What the Ferritin-like Protein's Tryptophan Site Asks of a Binder

Q: What stands out on this part of the target?

A: A tryptophan, broad, flat and aromatic, is its most distinctive residue. The target is a DNA-binding ferritin-like protein from the Terrabacteria group, and the sequence shown may be one domain of it. The structures and the outcomes below are all computed, not measured, so real experiments could disagree with them.

Target sequence: MSNQKLQQMLNQQVANLNLMYIKLHNYHWFVKGDLFFTLHEKFEEFYNEITGKMDEVAERLLTIGGKPYATLKEYAANATLPEAHGNEKAEEMVKQLIDDFNQLITEFGEALKEADHIGDNVTNDMLIGMQGDLEKHIWMLNSYLGNASKAVHQMA

That tryptophan is W139. Around it, the target's helices offer acids (D125, D133, E135), bases (K53, K136), polar N121 and N124, greasy I128, and two glycines, G129 and G132, that leave little side chain in the way.

Q: What meets this surface at the start?

A: The starting design is a 66-residue minibinder, and it is the first reference.

Starting design: DLDFEYMAAWERAFAILKGGIKATEANRQFLQEAISIVEGRNATSQPARMALRLSRHLLKRIRQQQ

Modelled complex:
């Protein structure tokens, strides 16, 4: 059974993960506000994790006979996630990351269904693990938004 | 809050995934119990769904190794 469709799906994620790496650096450098230290450290933690995931996906793609995107032009042409606008406030950054992580989870879900269909258990397990990491981050970021909202109400 | 209990179950299931999905009796019993707890409580929070989905996947994979 051909794995060409899975190769294309994984390569799209190589592009998305590189886009996220850049976005998380933008947020890391430009975040301001009351929770600066927490978010500044968290965005760095996230981009270190994201580059590790990109490497895992790219190396898996090589292992199954594909050719990972490896130029900035290829990443820009093939990513489905939006870039940072450049002037987001801290809460906007967090909300955008939640949306992006949910989009990645959705796209990983399509890819792992294809991996299951063609009997590629290794790719299936890898993508399930990556989904789990992102789901935990979403849960934590939503908790952050709840705490930030409470702090704003108290000041008002 | 039961969500921290579900997150703890998810963390233990995630460790099984990262450890190569070893088909030990301890792993099987834990995964079965985690599923039973979430299902028995009809829990639908995000942590509950995470724990349930991962535990079901791992149990399926352990059974395939037999």
């Amino acid at each position: 059974m051909s794995n060409q469709k899975l190769q294309q799906m994984l390569n799209q994620q190589v592009a998305n993960l590189n886009l996220m790496y850049i976005k998380l650096h933008n947020y890391h450098w430009f975040v301001k506000g009351d929770l600066f230290f927490t978010l500044h450290e968290k965005f760095e933690e996230f981009y270190n994790e994201i580059t590790g995931k990109m490497d895992e996906v790219a190396e898996r793609l090589l292992t199954i006979g594909g050719k990972p995107y490896a130029t900035l032009k290829e990443y820009a042409a093939n990513a489905t996630l939006p870039e940072a606008h450049g002037n987001e406030k801290a809460e906007e950054m967090v909300k955008q990351l939640i949306d992006d992580f949910n989009q990645l989870i959705t796209e990983f879900g399509e890819a792992l269904k294809e991996a299951d269909h063609i009997g590629d258990n290794v790719t299936n397990d890898m993508l399930i693990g990556m989904q789990g990491d992102l789901e935990k981050h979403i849960w934590m970021l939503n908790s952050y938004l709840g705490n930030a909202s409470k702090a704003v109400h108290q000041m008002a | 809050d039961l969500d921290f209990e579900y997150m703890a179950a998810w963390e233990r299931a995630f460790a099984i995934l990262k450890g190569g999905i070893k088909a030990t009796e301890a792993n099987r019993q834990f995964l079965q119990e985690a599923i039973s707890i979430v299902e028995g409580r009809n829990a639908t929070s995000q942590p509950a769904r995470m724990a349930l989905r991962l535990s079901r996947h791992l149990l399926k994979r352990i059974r395939q190794q037999q």

Its helices 1 and 3 make the modelled contacts. From helix 1, F4 and M7 reach the target's W139, W10 covers G132 and K136, E11 pairs with K136, F14 sits on G129 and L17 meets D125. From helix 3, Q46 and P47 reach W139, M50 lies over E135 and K136, R53 pairs with E135, H57 meets D125 and I128, and R61 pairs with D125 beside N121. Each variant below changes the current reference, and replaces it only if it comes out ahead.

1. Q: What happens when helix 3 of the binder takes three substitutions together, P47I, M50K and R53D?

A: The variant comes out far behind in the prediction, and the starting design stays the reference. In the reference, P47 touches the target's W139, M50 covers E135 and K136, and R53 forms a salt bridge with E135. The model gives no reliable placement for the variant, so its new contacts can't be read. One likely factor is charge: D53 would bring an acid to the place where a base had paired with the target's acidic E135. The three changes are not separated here.

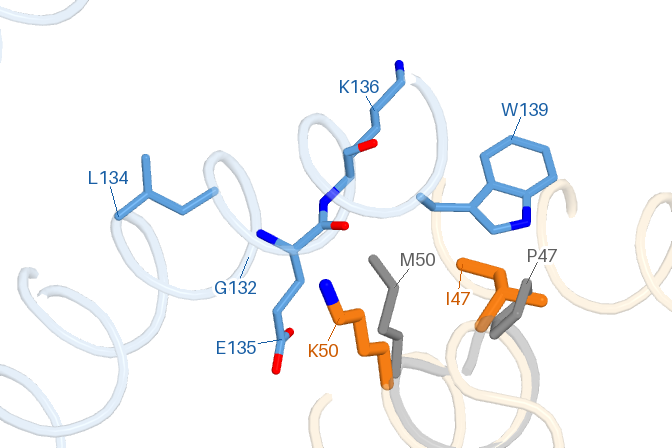
Close-up of M50K and P47I laid onto the reference's pose, with old side chains gray, new ones orange, and the target's G132, L134, E135, K136 and W139 blue. Throughout, dashed lines are the polar contacts of just the one model drawn; a bond that most other predictions lack is treated as absent in the text.

2. Q: How does the pair M7Y and F14T, both on helix 1, compare with the reference?

A: The modelled interaction gets weaker, and the reference is unchanged. Y7 keeps M7's contacts with the target's K136 and W139 and adds a hydrogen bond to K136. At the other position, F14 rests on the target's G129, while T14 has no lasting contact with the target. The shorter side chain probably gives up useful surface, though the pair was modelled only together and M7Y may share the blame.

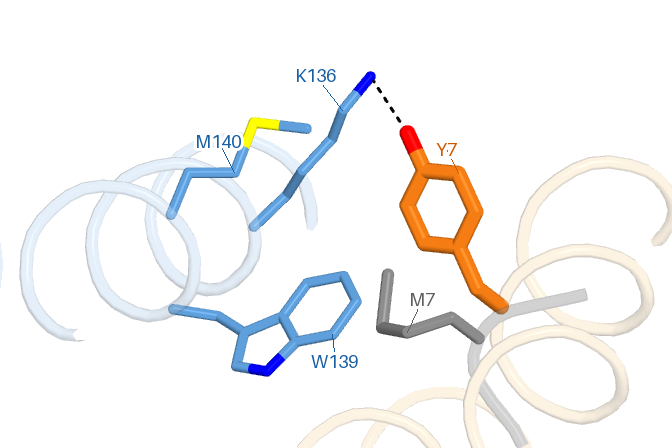
Close-up of M7Y with the target's K136, W139 and M140.

3. Q: What if two residues facing the target's K136 change at once, with W10F on helix 1 and M50Y on helix 3?

A: This is predicted to be strongly damaging, so the starting design remains the reference. W10 had covered the target's G132 and K136, and M50 had covered E135 and K136. The variant's placement is too uncertain to show what replaces those contacts. Phenylalanine is smaller than tryptophan and tyrosine is bulkier than methionine, so a poorer fit is plausible, but which change matters more stays open.

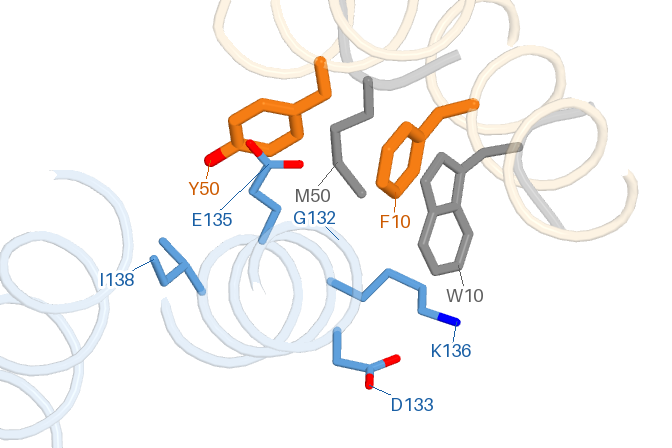
Close-up of M50Y and W10F with the target's G132, D133, E135, K136 and I138.

4. Q: What does the single substitution F14K do on helix 1?

A: It is predicted to be advantageous, and the variant becomes the new reference. F14 rests on the target's G129; K14 instead forms a salt bridge with the target's D133. The binder's W10 also gains contact with D133. Because nothing else changes, the gain belongs to this substitution. The natural inference is that a positive side chain suits this spot better than an aromatic one, since an acid lies within reach.

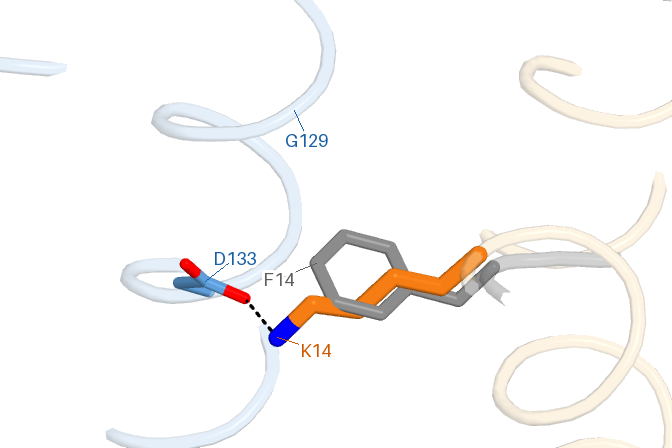
Close-up of F14K with the target's G129 and D133.

5. Q: With K14 in place, how do M7F on helix 1 and M50E and R53H on helix 3 fare together?

A: The variant falls far behind in the prediction, and the K14 design stays the reference. There, M7 touches the target's K136 and W139, M50 lies over E135 and K136, and R53 pairs with E135. No dependable placement emerges for the three new side chains. Charge offers a partial explanation: E50 would put an acid near the target's E135, while H53 would be a weaker partner for that acid than arginine. The individual shares can't be told apart.

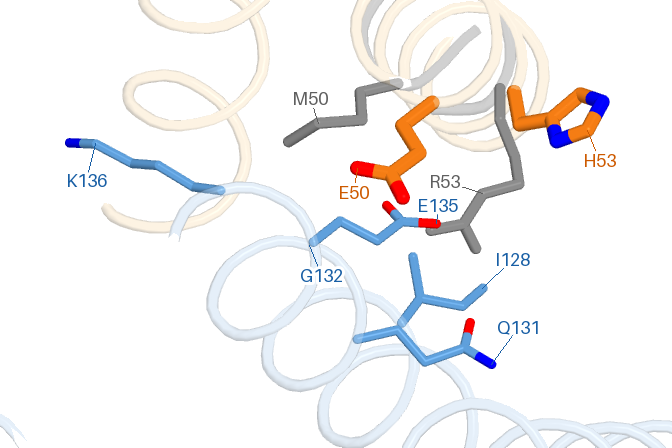
Close-up of M50E and R53H laid onto the reference's pose, with the target's I128, Q131, G132, E135 and K136.

6. Q: What follows from changing two neighbours at the start of helix 3, Q46Y and P47I?

A: The modelled interaction gets much weaker, and the reference holds. Q46 hydrogen-bonds to the backbone of the target's E135 and touches W139. Y46 still meets both residues, but without the hydrogen bond. I47 keeps the contact that P47 makes with W139, and the binder's W10 loses its contact with D133. The lost hydrogen bond may contribute, yet the contacts alone hardly account for so large a drop.

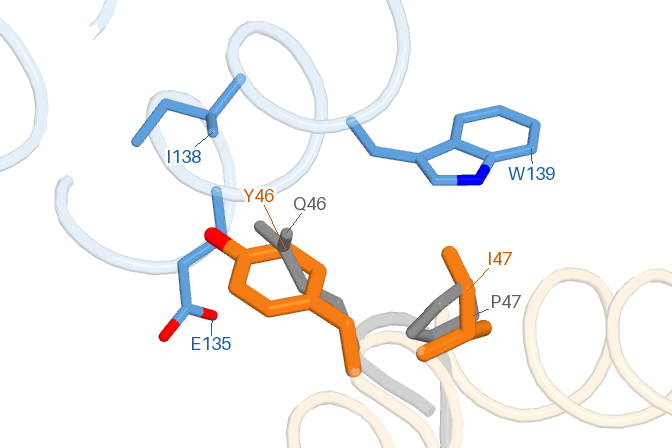
Close-up of Q46Y and P47I with the target's E135, I138 and W139.

7. Q: What does I21L do in the loop after helix 1?

A: Small as it looks, this substitution is predicted to be highly damaging, and the reference is kept. I21 only grazes the target's D125, and L21 does the same. Isoleucine and leucine are equally greasy and nearly equal in size, so the interface gives no explanation. An effect within the binder itself is possible, but the contacts can't show one.

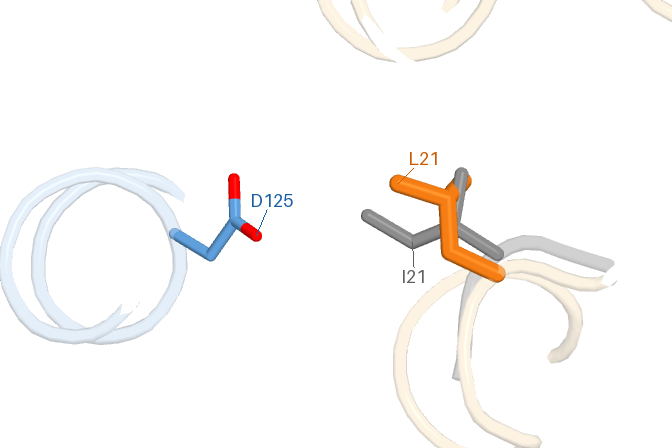
Close-up of I21L with the target's D125.

8. Q: How does the reference respond to W10Y and G19A on helix 1 together with Q46I on helix 3?

A: The variant comes out behind in the prediction, leaving the reference as it was. W10 touches the target's G132, D133 and K136, whereas Y10 keeps only G132. Residue 19 has no lasting contact before or after. I46 gives up the hydrogen bond to the backbone of E135 but stays on W139 and also reaches V152. The smaller ring at position 10 is a reasonable suspect, though the three changes are tested only as a group.

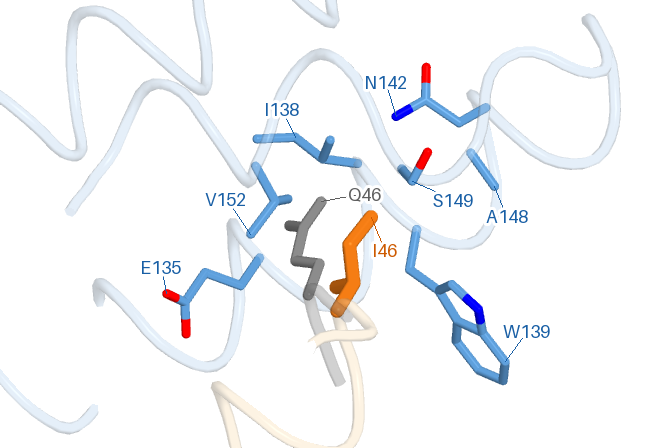
Close-up of Q46I with the target's E135, I138, W139, N142, A148, S149 and V152.

9. Q: What happens when W10H is the only change?

A: The variant drops far behind in the prediction, and the reference stands. Of W10's three partners on the target, G132, D133 and K136, H10 keeps only G132. The binder's E11 makes additional contact with K136, which evidently doesn't compensate in the model. With no other substitution present, the loss can be assigned to position 10. Histidine is smaller and more polar than tryptophan, so it probably covers this patch less well.

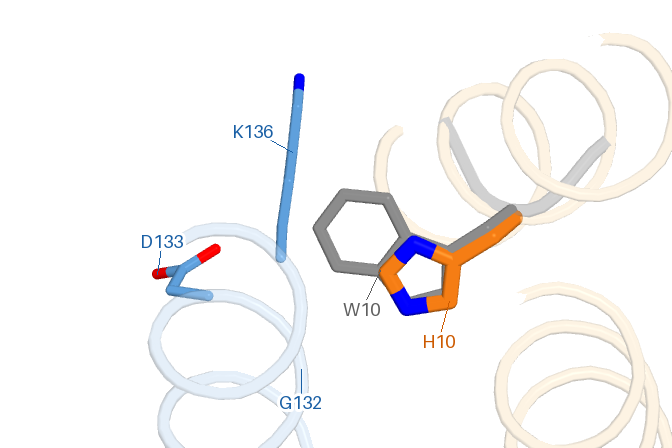
Close-up of W10H with the target's G132, D133 and K136.

10. Q: What is the effect of E11Q and L17V on helix 1 combined with Q46M on helix 3?

A: The combination is predicted to be severely damaging, and the reference does not change. In it, E11 forms a salt bridge with the target's K136, L17 meets D125, and Q46 bonds to the backbone of E135 while touching W139. The model is unsure where the variant sits, so the replacements can't be compared contact by contact. Glutamine has no charge to offer K136, which is one possible cost among three.

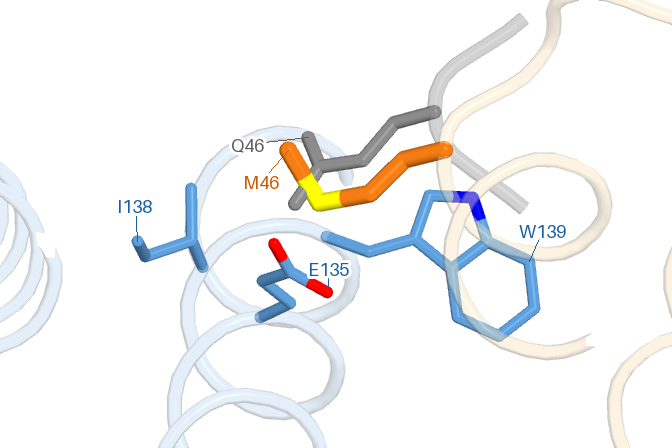
Close-up of Q46M with the target's E135, I138 and W139.

11. Q: What if Q46I returns, this time with I37T on helix 2?

A: The modelled interaction gets stronger, and this variant becomes the new reference. Position 37 makes no lasting contact with the target in either form. At position 46, the hydrogen bond to the backbone of the target's E135 disappears, while contact with W139 remains. A greasy side chain may suit the tryptophan well enough to make up for the lost bond. Still, I37T could contribute from within the binder, so the gain belongs to the pair.

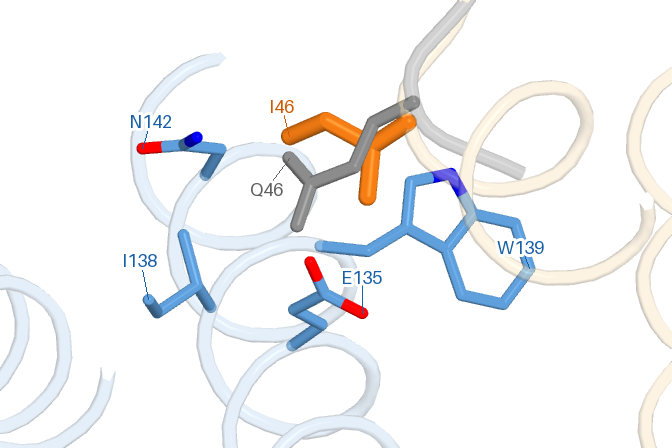
Close-up of Q46I with the target's E135, I138, W139 and N142.

12. Q: Starting from the design with T37 and I46, what do F4R, L17F and I46T do together?

A: They leave the variant far behind in the prediction, and the reference stays. F4 touches the target's W139, but R4 finds no lasting partner. F17 keeps L17's contact with D125 and adds G129, and T46 remains on W139. Elsewhere, the binder's R61 gains a hydrogen bond to N124 and more contact with D125, while W10 loses D133 and M50 loses G132. Swapping greasy side chains for charged or polar ones near W139 may be costly, but the three effects are not separated.

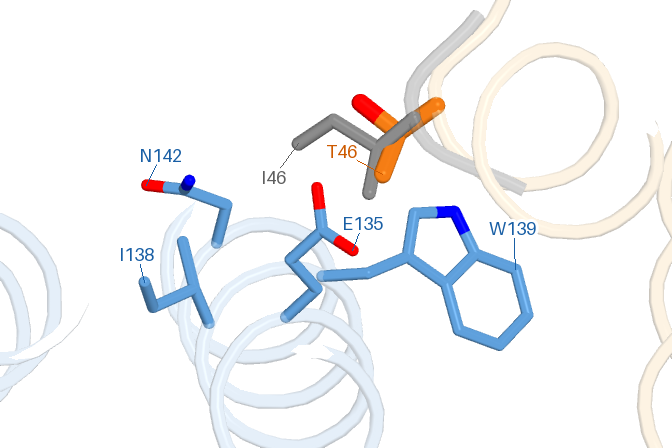
Close-up of I46T with the target's E135, I138, W139 and N142.

13. Q: How do two slight trims on helix 3, I46V and L54V, turn out?

A: The pair is predicted to be damaging, so the reference remains. V46 still touches the target's W139, and V54 still just reaches I128, as L54 does. The listed contacts are therefore the same before and after. Valine is smaller than either residue it replaces, so slightly thinner coverage is a possible reason, but only a tentative one.

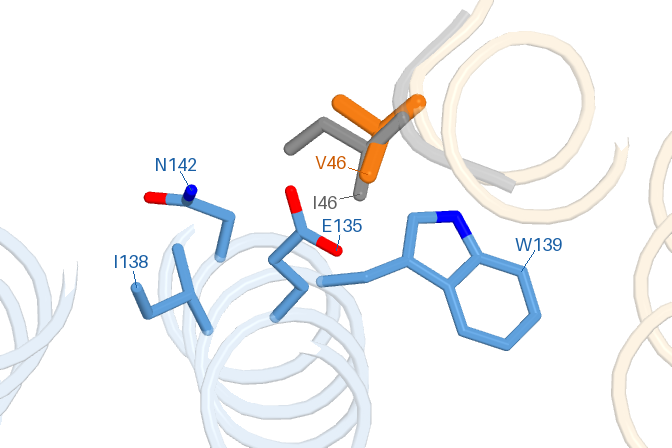
Close-up of I46V with the target's E135, I138, W139 and N142.

14. Q: What does P47M do by itself on helix 3?

A: The modelled interaction gets much weaker, and the reference is retained. M47 stays against the target's W139, just as P47 does. Around it, the binder's R53 gains contact with I128, while M7 loses K136. The result belongs to this one substitution, but the modest shift in contacts doesn't explain its size. Methionine is longer and more flexible than proline, which may disturb the fit nearby.

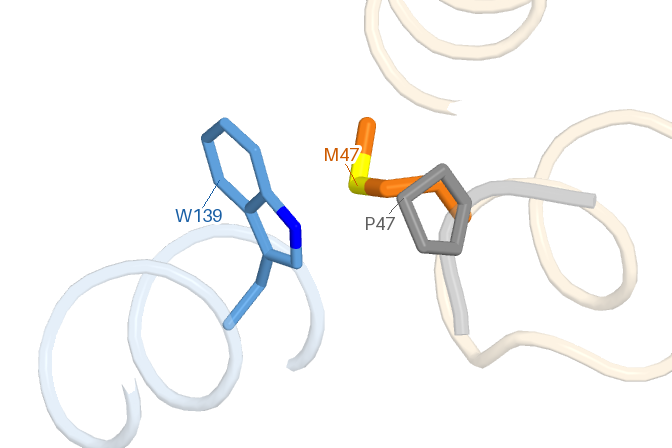
Close-up of P47M with the target's W139.

15. Q: What if I46Q restores the original glutamine while F4E changes helix 1?

A: The variant comes out behind in the prediction, and the reference keeps I46. Q46 regains its hydrogen bond to the backbone of the target's E135 and stays on W139. F4 had also touched W139, but E4 has no lasting contact, and the binder's M50 loses G132. Regaining one hydrogen bond is not enough in the model. Losing a greasy contact at position 4 may weigh against it, though the two changes can't be untangled.

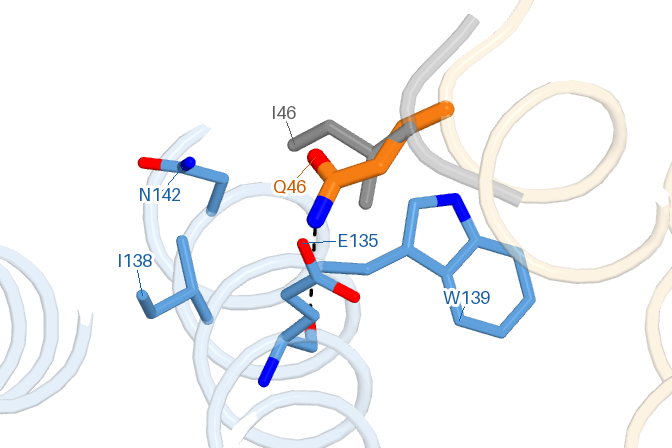
Close-up of I46Q with the target's E135, I138, W139 and N142.

16. Q: What does the single substitution L54K do on helix 3?

A: It is predicted to be highly damaging, and the reference is unaffected. L54 only just reaches the target's I128, yet with K54 the model can no longer place the binder dependably. The change stands alone, so position 54 matters more than its slight contact suggests. A charged side chain is probably unwelcome beside greasy I128.

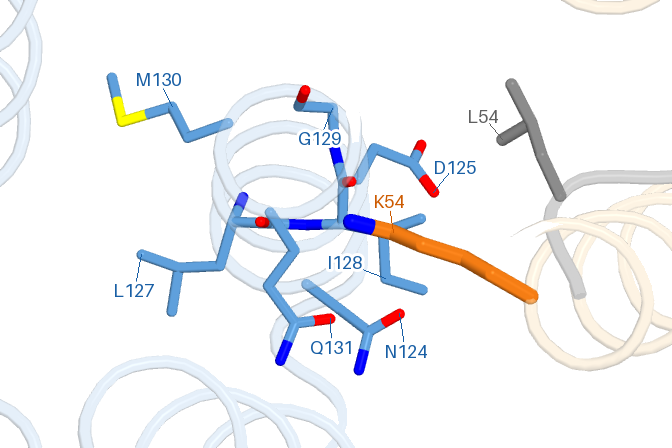
Close-up of L54K laid onto the reference's pose, with the target's N124, D125, L127, I128, G129, M130 and Q131.

17. Q: How do F4Y on helix 1, I21F in the loop and R61A on helix 3 perform as a set?

A: The set falls far behind in the prediction, and the reference stays in place. Y4 keeps F4's contact with the target's W139, while F21 loses the slight touch on D125. The clearest change is at position 61: R61 forms a salt bridge with D125 and lies against N121, but A61 does neither. Losing that charge pairing is a likely cost, although the other two changes may add to it.

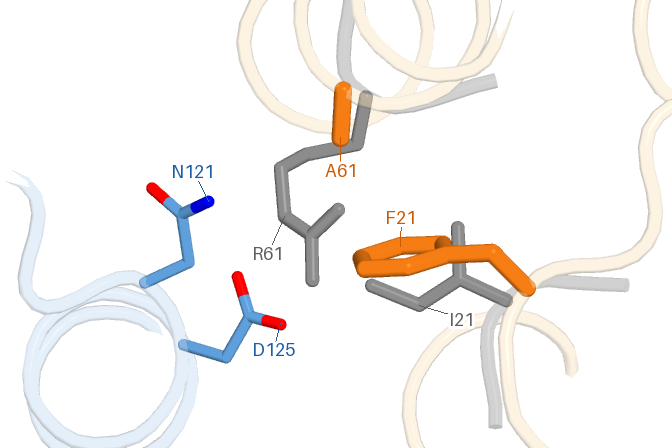
Close-up of R61A and I21F with the target's N121 and D125.

18. Q: What if the charge at position 61 is kept, with R61K, while the loop takes I21A?

A: The modelled interaction still gets much weaker, and the reference survives. K61 preserves the salt bridge with the target's D125 but loses R61's contact with N121. A21 no longer touches D125, and the binder's W10 loses D133. Lysine's smaller polar end may cover less than arginine's, but I21A could be just as responsible.

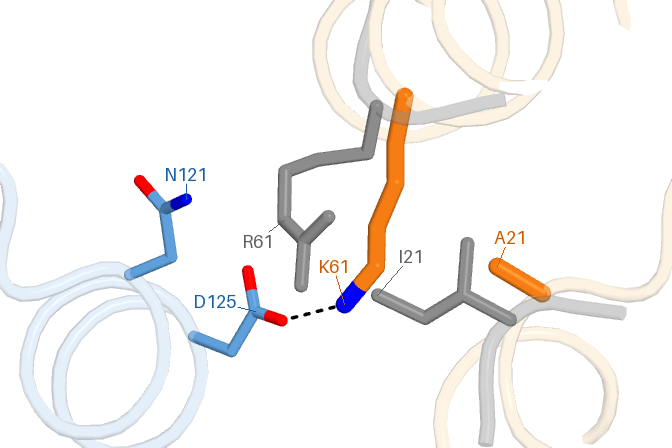
Close-up of R61K and I21A with the target's N121 and D125.

19. Q: What do F4M and K14R on helix 1 and R49Q on helix 3 do together?

A: The trio is predicted to be advantageous, and it becomes the reference. M4 has only a slight touch on the target's W139, less than F4 had. R14 keeps the salt bridge with D133, adds a hydrogen bond to the backbone of G129 and rests on that residue, despite lying near the like-charged K53. Position 49 has no lasting contact either way, and the binder's R61 gains a hydrogen bond to N124. The extra contacts of R14 are the plainest candidate for the gain, but the trio is not separated.

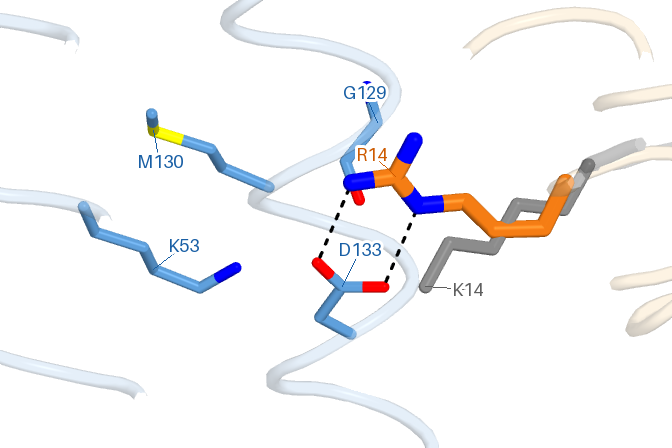
Close-up of K14R with the target's K53, G129, M130 and D133.

Q: Which design is best overall?

A: It is the one from variant 19, which the prediction places far ahead of the starting design. It differs from the start by F4M, F14R, I37T, Q46I and R49Q.

Final design: DLDMEYMAAWERARAILKGGIKATEANRQFLQEAISTVEGRNATSIPAQMALRLSRHLLKRIRQQQ

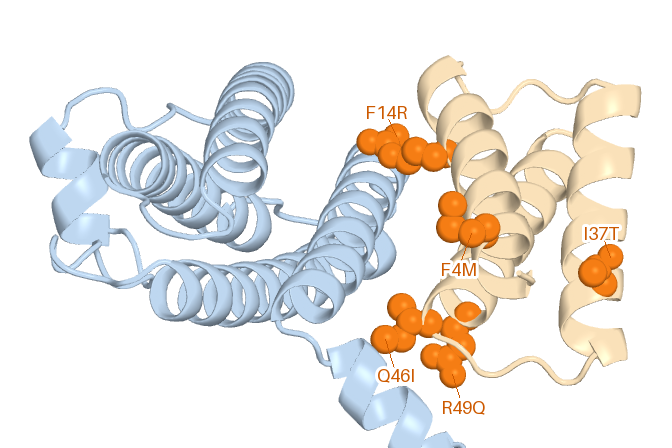
The whole final complex, with the target pale blue, the binder pale orange, and the side chains that differ from the start shown as orange spheres.

Q: What does this target want from a binder?

A: The predictions favor a binder whose helix 1 and helix 3 frame W139 with greasy side chains and answer the nearby charges with opposite ones. On helix 1, position 10 wants tryptophan: histidine alone does badly, and phenylalanine and tyrosine both fall behind in company. Position 14 wants a long, positive side chain facing the target's D133. Lysine there wins by itself, and arginine wins as part of a trio.

On helix 3, position 46 does well with isoleucine against W139, though that gain came with I37T and an earlier group containing Q46I lost. Position 47 is best left as proline. Arginine at 53 and 61 answers the target's E135 and D125, and E11 answers K136; changes at these three positions lose each time, but always alongside others. The same doubt covers M7, L17 and M50, where no replacement tried comes out ahead. H57 meets D125 and I128 but is never varied.

What to avoid is a charge at position 54, near I128, and casual changes at position 21, where even leucine is predicted to be costly for reasons the contacts don't reveal. Position 4 is less clear: methionine appears in a winning group, while arginine, glutamate and tyrosine appear only in losing ones. The broader lesson is that keeping a contact does not guarantee a good prediction, so single substitutions are the surest way to learn what each position needs.